Nanobody swaps against an Entamoeba ricin B lectin domain protein

The target is a ricin B lectin domain-containing protein from Entamoeba: MNKKPPVYQIKSAGCKQYVVDIGEDNELIISSMRRKSQLFLLIDGRIINSQTGKVLSVHNDGSGRLEIVQKEKALTEDELWIVEENNREGSIIYNKKYSNRCITVEEGVYCDDSSLILEPYDGSKNQRFWFHCKKRKN

The starting nanobody, numbered sequentially along its chain: QLQLVESGGGLVQAGGSLRLSCTASGSVYSMGWFRQGPGKEREFVAYIRWKSGKTYYADSVKGRFTISRDNAKNTLYLQMNSLKSEDTAVYYCAAGESIDDNGEYVWGKGTRVTVSS

A model of the two together, with the target as the first chain:
């Protein structure tokens, strides 16, 4: 019998009090508060919100800015993610469709509701995250 | 189908101000403004997420333009201050109807803004 998959809180490496969360427009944000919407599953290259069952994907708003959002699973490449793990500095989370771009705290602004977007990797700490495993009851 | 009606365009001297309006006939996920100058491609100006009120601006207009909304009137505004000749364009209201509509906007007919030197 298989155990339930682990859930993760995704913490910003640039500012430890902020974790990845979902905003009221289904956009990915950071928050200093702690809520159930901040727990994610990592399954088959998808990052899935454990509360909603929606997958992290990309919204192209036509501005040249690529937002990260949660959507219903559509089996598209922009809902696939590649995690480059680094236990000392935090992981980089690349998008499969936008393969040179990774999850980034926009402008390095650490405030509640600050947006997460895709930007080319540049080595900045706002592009690094910790996957903190949370215990689940069986 | 969702309809968008812009108004407020006109002729203004450089350094002046103008306010554009756009009324939507139905529900929206986001609304924004794009513009197209003579001989140029359509370019992004600003948008607003309808529920949260979060805004985003093109670098060329930051600090000069302000996007806002009135939920009760289902109306989008663009306050344009410190206008420059480079701002001369047809301004188009655009709306995204859902999070699933990647860049597939409903477009207004446009309103012409001319900034004279």
């Amino acid at each position: 019998m298989n155990k339930k998959p682990p859930v993760y809180q995704i913490k910003s490496a640039g500012c430890k009090q902020y974790v990845v969360d979902i905003g009221e427009d289904n956009e990915l944000i950071i928050s200093s508060m702690r809520r159930k919407s901040q727990l994610f599953l990592l399954i088959d290259g998808r990052i899935i919100n454990s509360q909603t069952g929606k997958v992290l994907s990309v919204h192209n708003d036509g501005s040249g800015r690529l937002e990260i959002v949660q959507k219903e699973k559509a089996l598209t490449e922009d809902e696939l993610w590649i995690v480059e793990e680094n236990n000392r500095e935090g992981s980089i989370i690349y998008n499969k469709k936008y393969s040179n771009r990774c999850i980034t705290v926009e402008e390095g602004v650490y405030c509640d509701d600050s947006s997460l977007i895709l930007e080319p990797y540049d080595g900045s700490k706002n592009q690094r995250f910790w996957f903190h495993c949370k215990k689940r009851k069986n | 189908q969702l309809q968008l009606v812009e108004s407020g365009g006109g002729l203004v001297q450089a350094g002046g101000s103008l306010r554009l309006s756009c009324t939507a006939s139905g529900s929206v996920y986001s609304m924004g403004w794009f513009r197209q100058g003579p001989g140029k491609e359509r370019e992004f100006v600003a948008y607003i997420r309808w529920k949260s009120g979060k805004t985003y601006y093109a670098d060329s207009v930051k600090g000069r333009f302000t996007i806002s909304r009135d939920n009760a009137k289902n109306t989008l505004y663009l306050q344009m201050n410190s206008l420059k000749s480079e701002d001369t364009a047809v301004y188009y209201c655009a709306a995204g109807e859902s999070i699933d509509d990647n860049g597939e906007y409903v477009w207004g007919k446009g309103t012409r803004v001319t900034v004279s030197s």

All structures and binding effects described here are computed predictions, not measurements.

1. Could you check whether N102L gives the target a stronger partner than the starting design, our first baseline? No, a far weaker one is predicted. The binder's N102 hydrogen-bonds to target H59 and the backbone of N60. Leucine's side chain can make neither bond, which may be why this mutant cannot be placed reliably on the target.

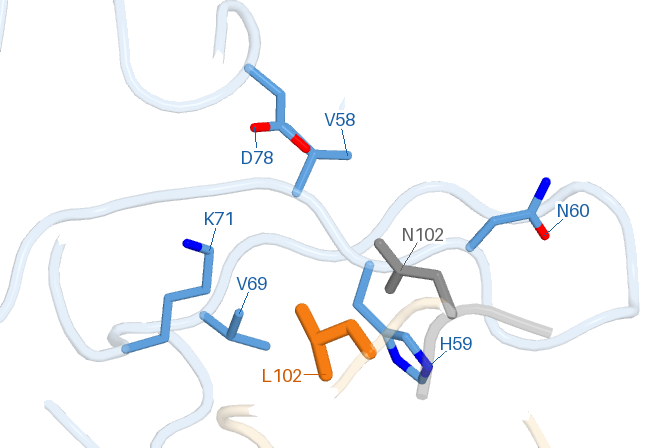
N102L, with the old side chain in gray, the new in orange, and target V58, H59, N60, V69 and K71 in blue. These views use one predicted model apiece and draw its polar contacts as dashes; the text goes by what most predictions agree on, which may be fewer bonds.

2. Can you tell whether D100W affects how the nanobody binds? It seems to: predicted binding weakens sharply. The binder's D100 only grazes target K71, yet the mutant has no convincing bound position. So slight a contact does not explain the loss, though added bulk or a missing negative charge near the lysine might.

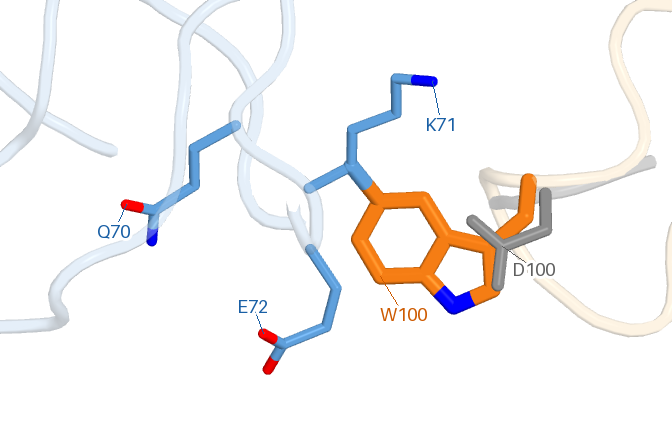
D100W beside target Q70, K71 and E72.

3. What's the likely effect of R49N? A large loss in binding is expected. The binder's R49 lies against target D25 and forms a salt bridge with E67. With the short, neutral asparagine, no dependable complex emerges, suggesting that this acidic patch needs reach, positive charge or both.

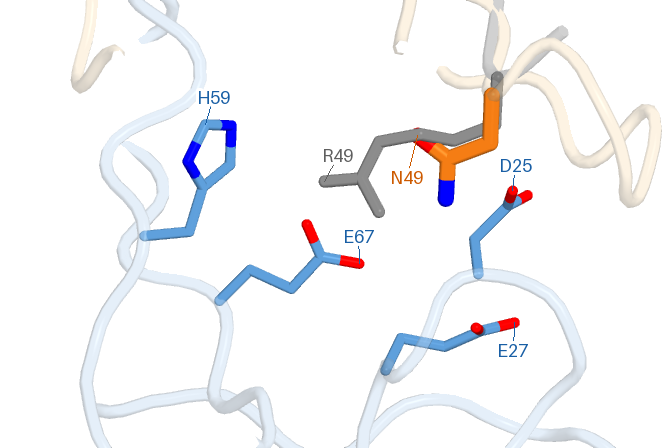
R49N among target D25, E27, H59 and E67.

4. Does Y47L make the nanobody a weaker binder? No, it is predicted to be stronger. The binder's Y47 hydrogen-bonds to target D61 and R65, whereas leucine simply rests against D61. Binder R49 gains a salt bridge to D61, and binder K54 loses its hydrogen bond to target S115. A smaller, nonpolar side chain may give the surrounding charges room to settle. This mutant becomes the baseline.

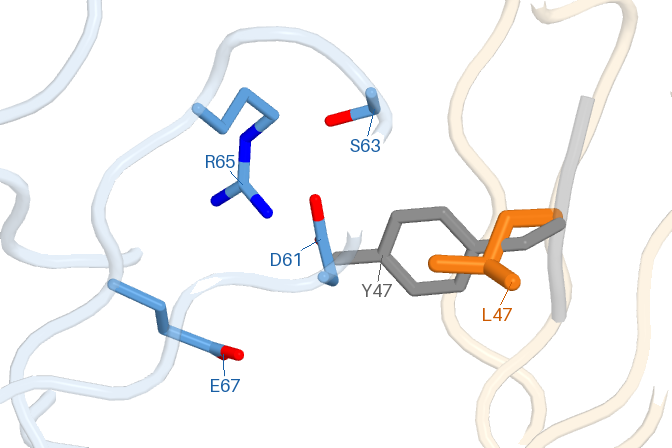
Y47L near target D61, S63, R65 and E67.

5. Would the R49H mutant outcompete the baseline for the target? No, it is predicted to lose. Histidine still touches target D25, but a hydrogen bond to E67 replaces arginine's salt bridges to D61 and E67. Being shorter and mostly uncharged, it probably serves these carboxylates less well.

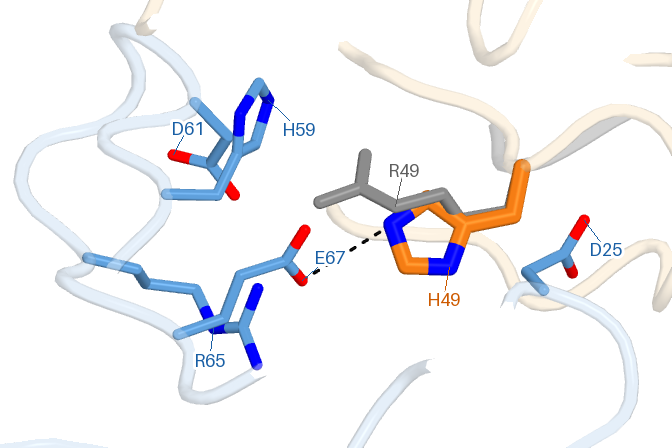
R49H with target D25, H59, D61, R65 and E67.

6. Could you check whether I99F makes a stronger partner than the baseline? No, the modelled partner is much weaker. The binder's I99 sits against target V69 and K71, with a backbone hydrogen bond to H59. Phenylalanine also touches target N26 and H59, but loses that bond. Despite new contacts from binder F44, K51 and K54, the links from binder N102 to H59 and from binder R49 to target D61 disappear. The ring may shift the interface out of its preferred fit.

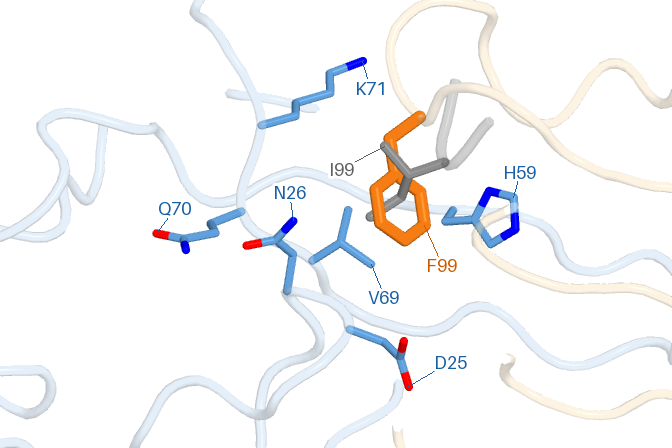
I99F beside target N26, H59, V69 and K71.

7. Does R49D affect how the nanobody binds? It seems to: computed binding falls steeply. Arginine bridges to target D61 and E67, while the aspartate mutant has no trustworthy placement. A negative charge facing these residues and target D25 would presumably be repelled.

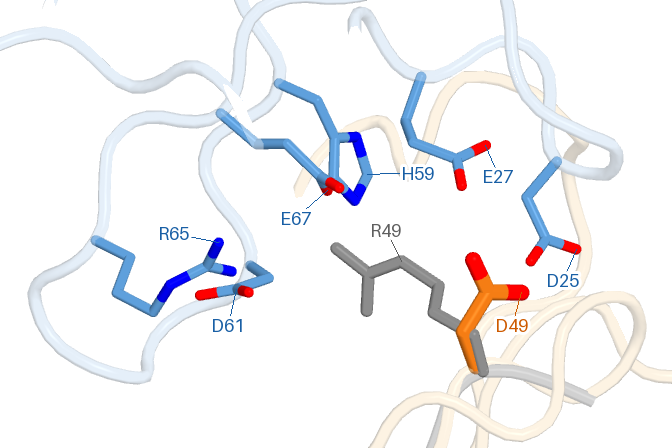
R49D laid onto the earlier design's pose, with target D25, E27, D61, R65 and E67.

8. What's the likely effect of L47R? The prediction is a loss in binding. Arginine keeps leucine's contact with target D61 and adds a salt bridge to it, but binder R49 loses its own bridge there. The new positive charge also sits close to target R65. The swap appears to relocate an attraction while adding a repulsion, and L47 stays.

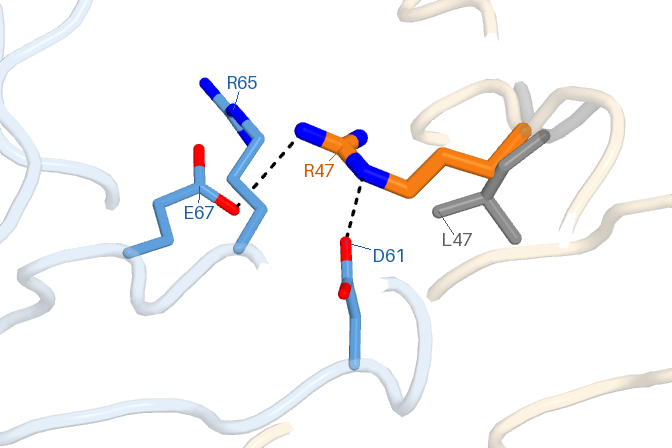
L47R near target D61, R65 and E67.

9. Does S52Y make the nanobody a weaker binder? Yes, it is predicted to be weaker. The binder's S52 hydrogen-bonds to target D25 through both backbone and side chain, whereas tyrosine only leans against target E24 and D25. Binder R49 also loses its D25 contact and D61 bridge, although binder K54 regains its bond to target S115. Serine's short reach probably puts its hydroxyl where D25 can use it.

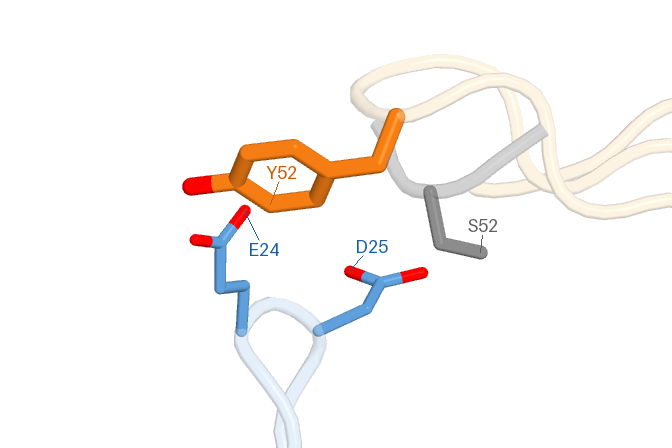
S52Y beside target E24 and D25.

10. Would the N102Y mutant outcompete the baseline? No, it is expected to lose by a wide margin. Asparagine nestles against target N60 and hydrogen-bonds to its backbone and to H59. Tyrosine, like leucine earlier, leaves the bound arrangement uncertain. Together they suggest that this spot needs a small polar group, for which a hydroxyl on a long ring is no substitute.

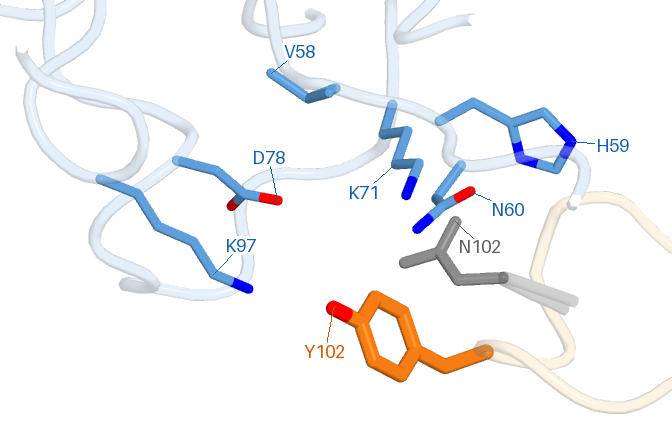
N102Y laid onto the earlier design's pose, with target V58, H59, N60 and K71.

11. Could you check whether R49K gives the target a stronger partner? Yes, a stronger one is predicted. Lysine keeps the contact with target D25 and the salt bridge to E67, giving up the D61 bridge but escaping arginine's close approach to the like-charged target R65. That relief may outweigh the lost bridge. Among other shifts, binder K54 bonds to target S115, binder Y105 trades close contact with target D61 for G62, and binder I99 and N102 let go of target K71 and H59, respectively. The baseline now carries Y47L and R49K.

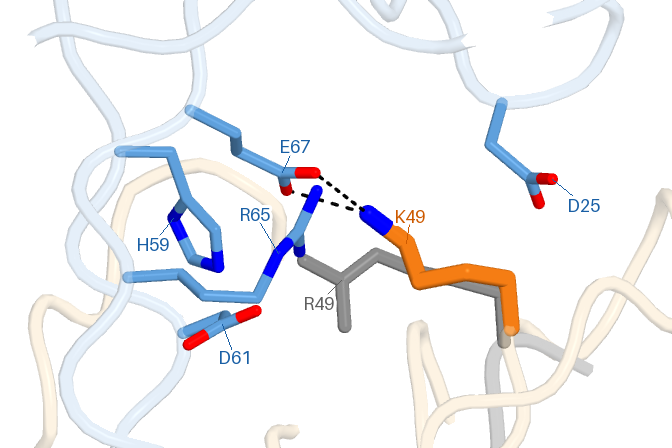
R49K among target D25, H59, D61, R65 and E67.

12. Can you tell whether I99P affects binding? It seems to: modelled binding weakens greatly. Proline keeps both the backbone hydrogen bond to target H59 and the contact with V69, so its own contacts do not explain the result. Binder Y29 gains a bond to target E67, but binder K49 leaves target D25 and binder D100 loses a salt bridge to target K71. Proline's rigid ring may strain the loop.

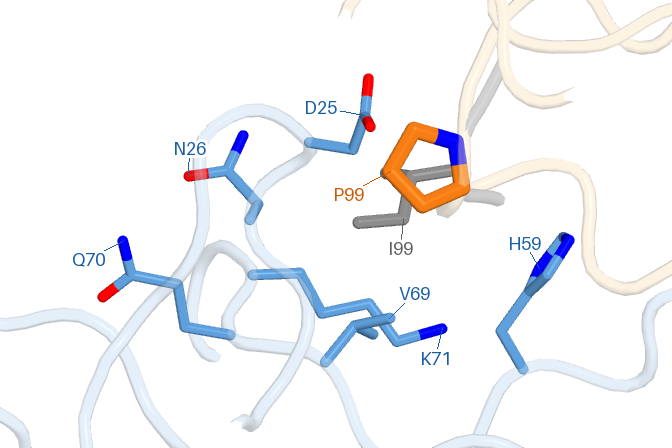
I99P with target D25, H59, V69 and K71.

13. What's the likely effect of Y105F? A gain in binding is predicted. Removing the hydroxyl costs a hydrogen bond to the backbone of target D61, but the ring stays against G62, and binder I99 touches target K71 again. Perhaps that bond does not repay the cost of stripping water from the hydroxyl. Y105F joins the baseline.

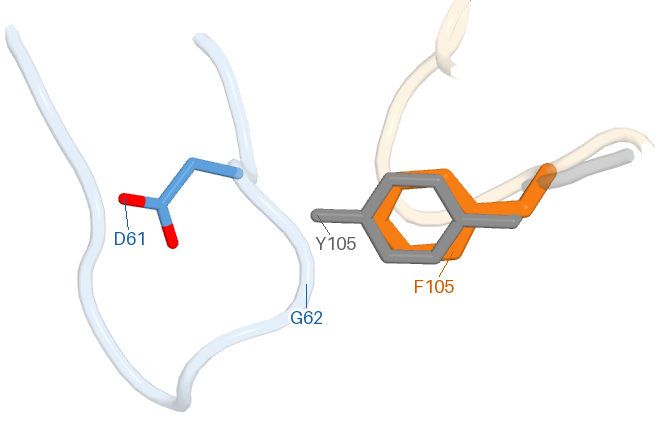
Y105F beside target D61 and G62.

14. Does K49R make this nanobody a weaker binder? Yes, its computed binding is weaker. Arginine keeps the contacts with target D25 and E67 and restores the D61 salt bridge, but again comes close to target R65. With no other contacts changing, this supports the idea that the repulsion costs more than the bridge provides. K49 stays.

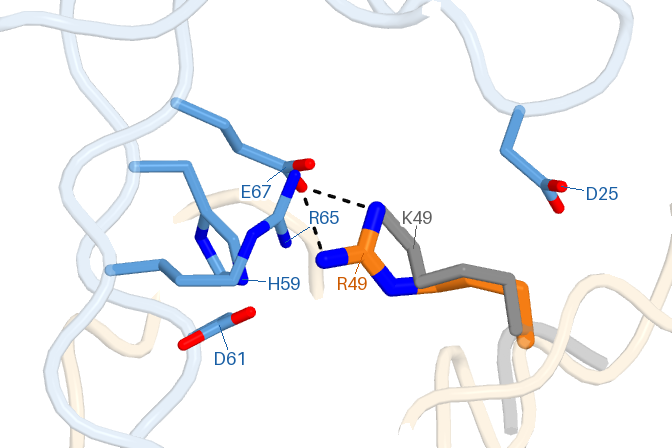
K49R near target D25, H59, D61, R65 and E67.

15. Would the G103R mutant outcompete the baseline? No, it is predicted to lose heavily. The binder's G103 makes a backbone-to-backbone hydrogen bond with target N60, while arginine finds no lasting contact. Binder I99 loses its H59 bond and K71 contact on the target, and binder K49 leaves target D25. Glycine's small size and backbone freedom probably let this loop lie close.

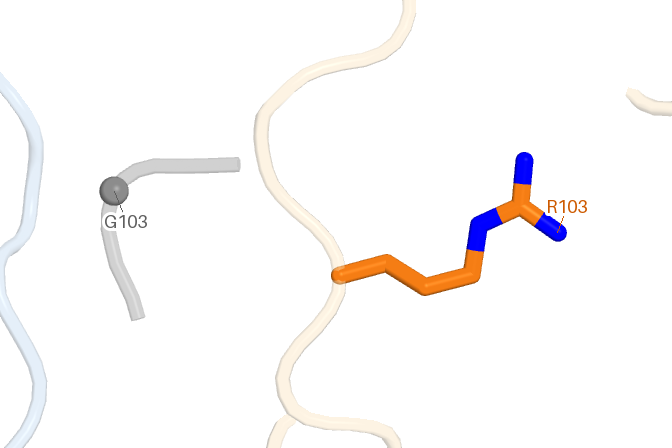
G103R, with the old binder laid onto the new pose and no target residue near enough to be drawn.

The best design carries Y47L, R49K and Y105F and is predicted to bind far better than the start: QLQLVESGGGLVQAGGSLRLSCTASGSVYSMGWFRQGPGKEREFVALIKWKSGKTYYADSVKGRFTISRDNAKNTLYLQMNSLKSEDTAVYYCAAGESIDDNGEFVWGKGTRVTVSS

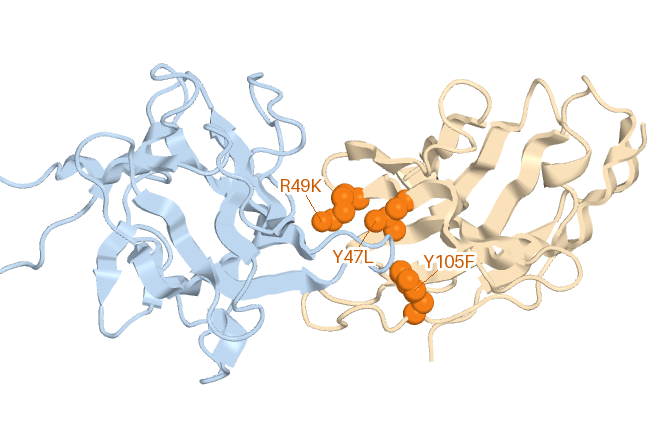
The final complex, with the target in pale blue, the binder in pale orange, and the side chains changed by Y47L, R49K and Y105F as orange spheres.

The predictions favor a long, positive side chain at binder position 49 that reaches target D25 and E67 without crowding R65, and lysine does best among those tried. Against target D61 and G62, they favor nonpolar side chains: leucine at binder position 47 and phenylalanine at 105. They also favor keeping binder S52 for hydrogen bonds to target D25, and binder I99, D100, N102 and G103 for the fit along target H59, N60, V69 and K71. Binder Y29, F44, K51, K54 and Y56 make contacts too, including K54's salt bridge to target E27, but no swap tests them.

The swaps to avoid, by these predictions, are bulkier residues at binder positions 52, 99, 100, 102 and 103, proline at 99, arginine at 47, and short neutral or acidic residues at 49. An extra salt bridge to target D61 appears to be a poor trade when it puts a positive charge beside target R65.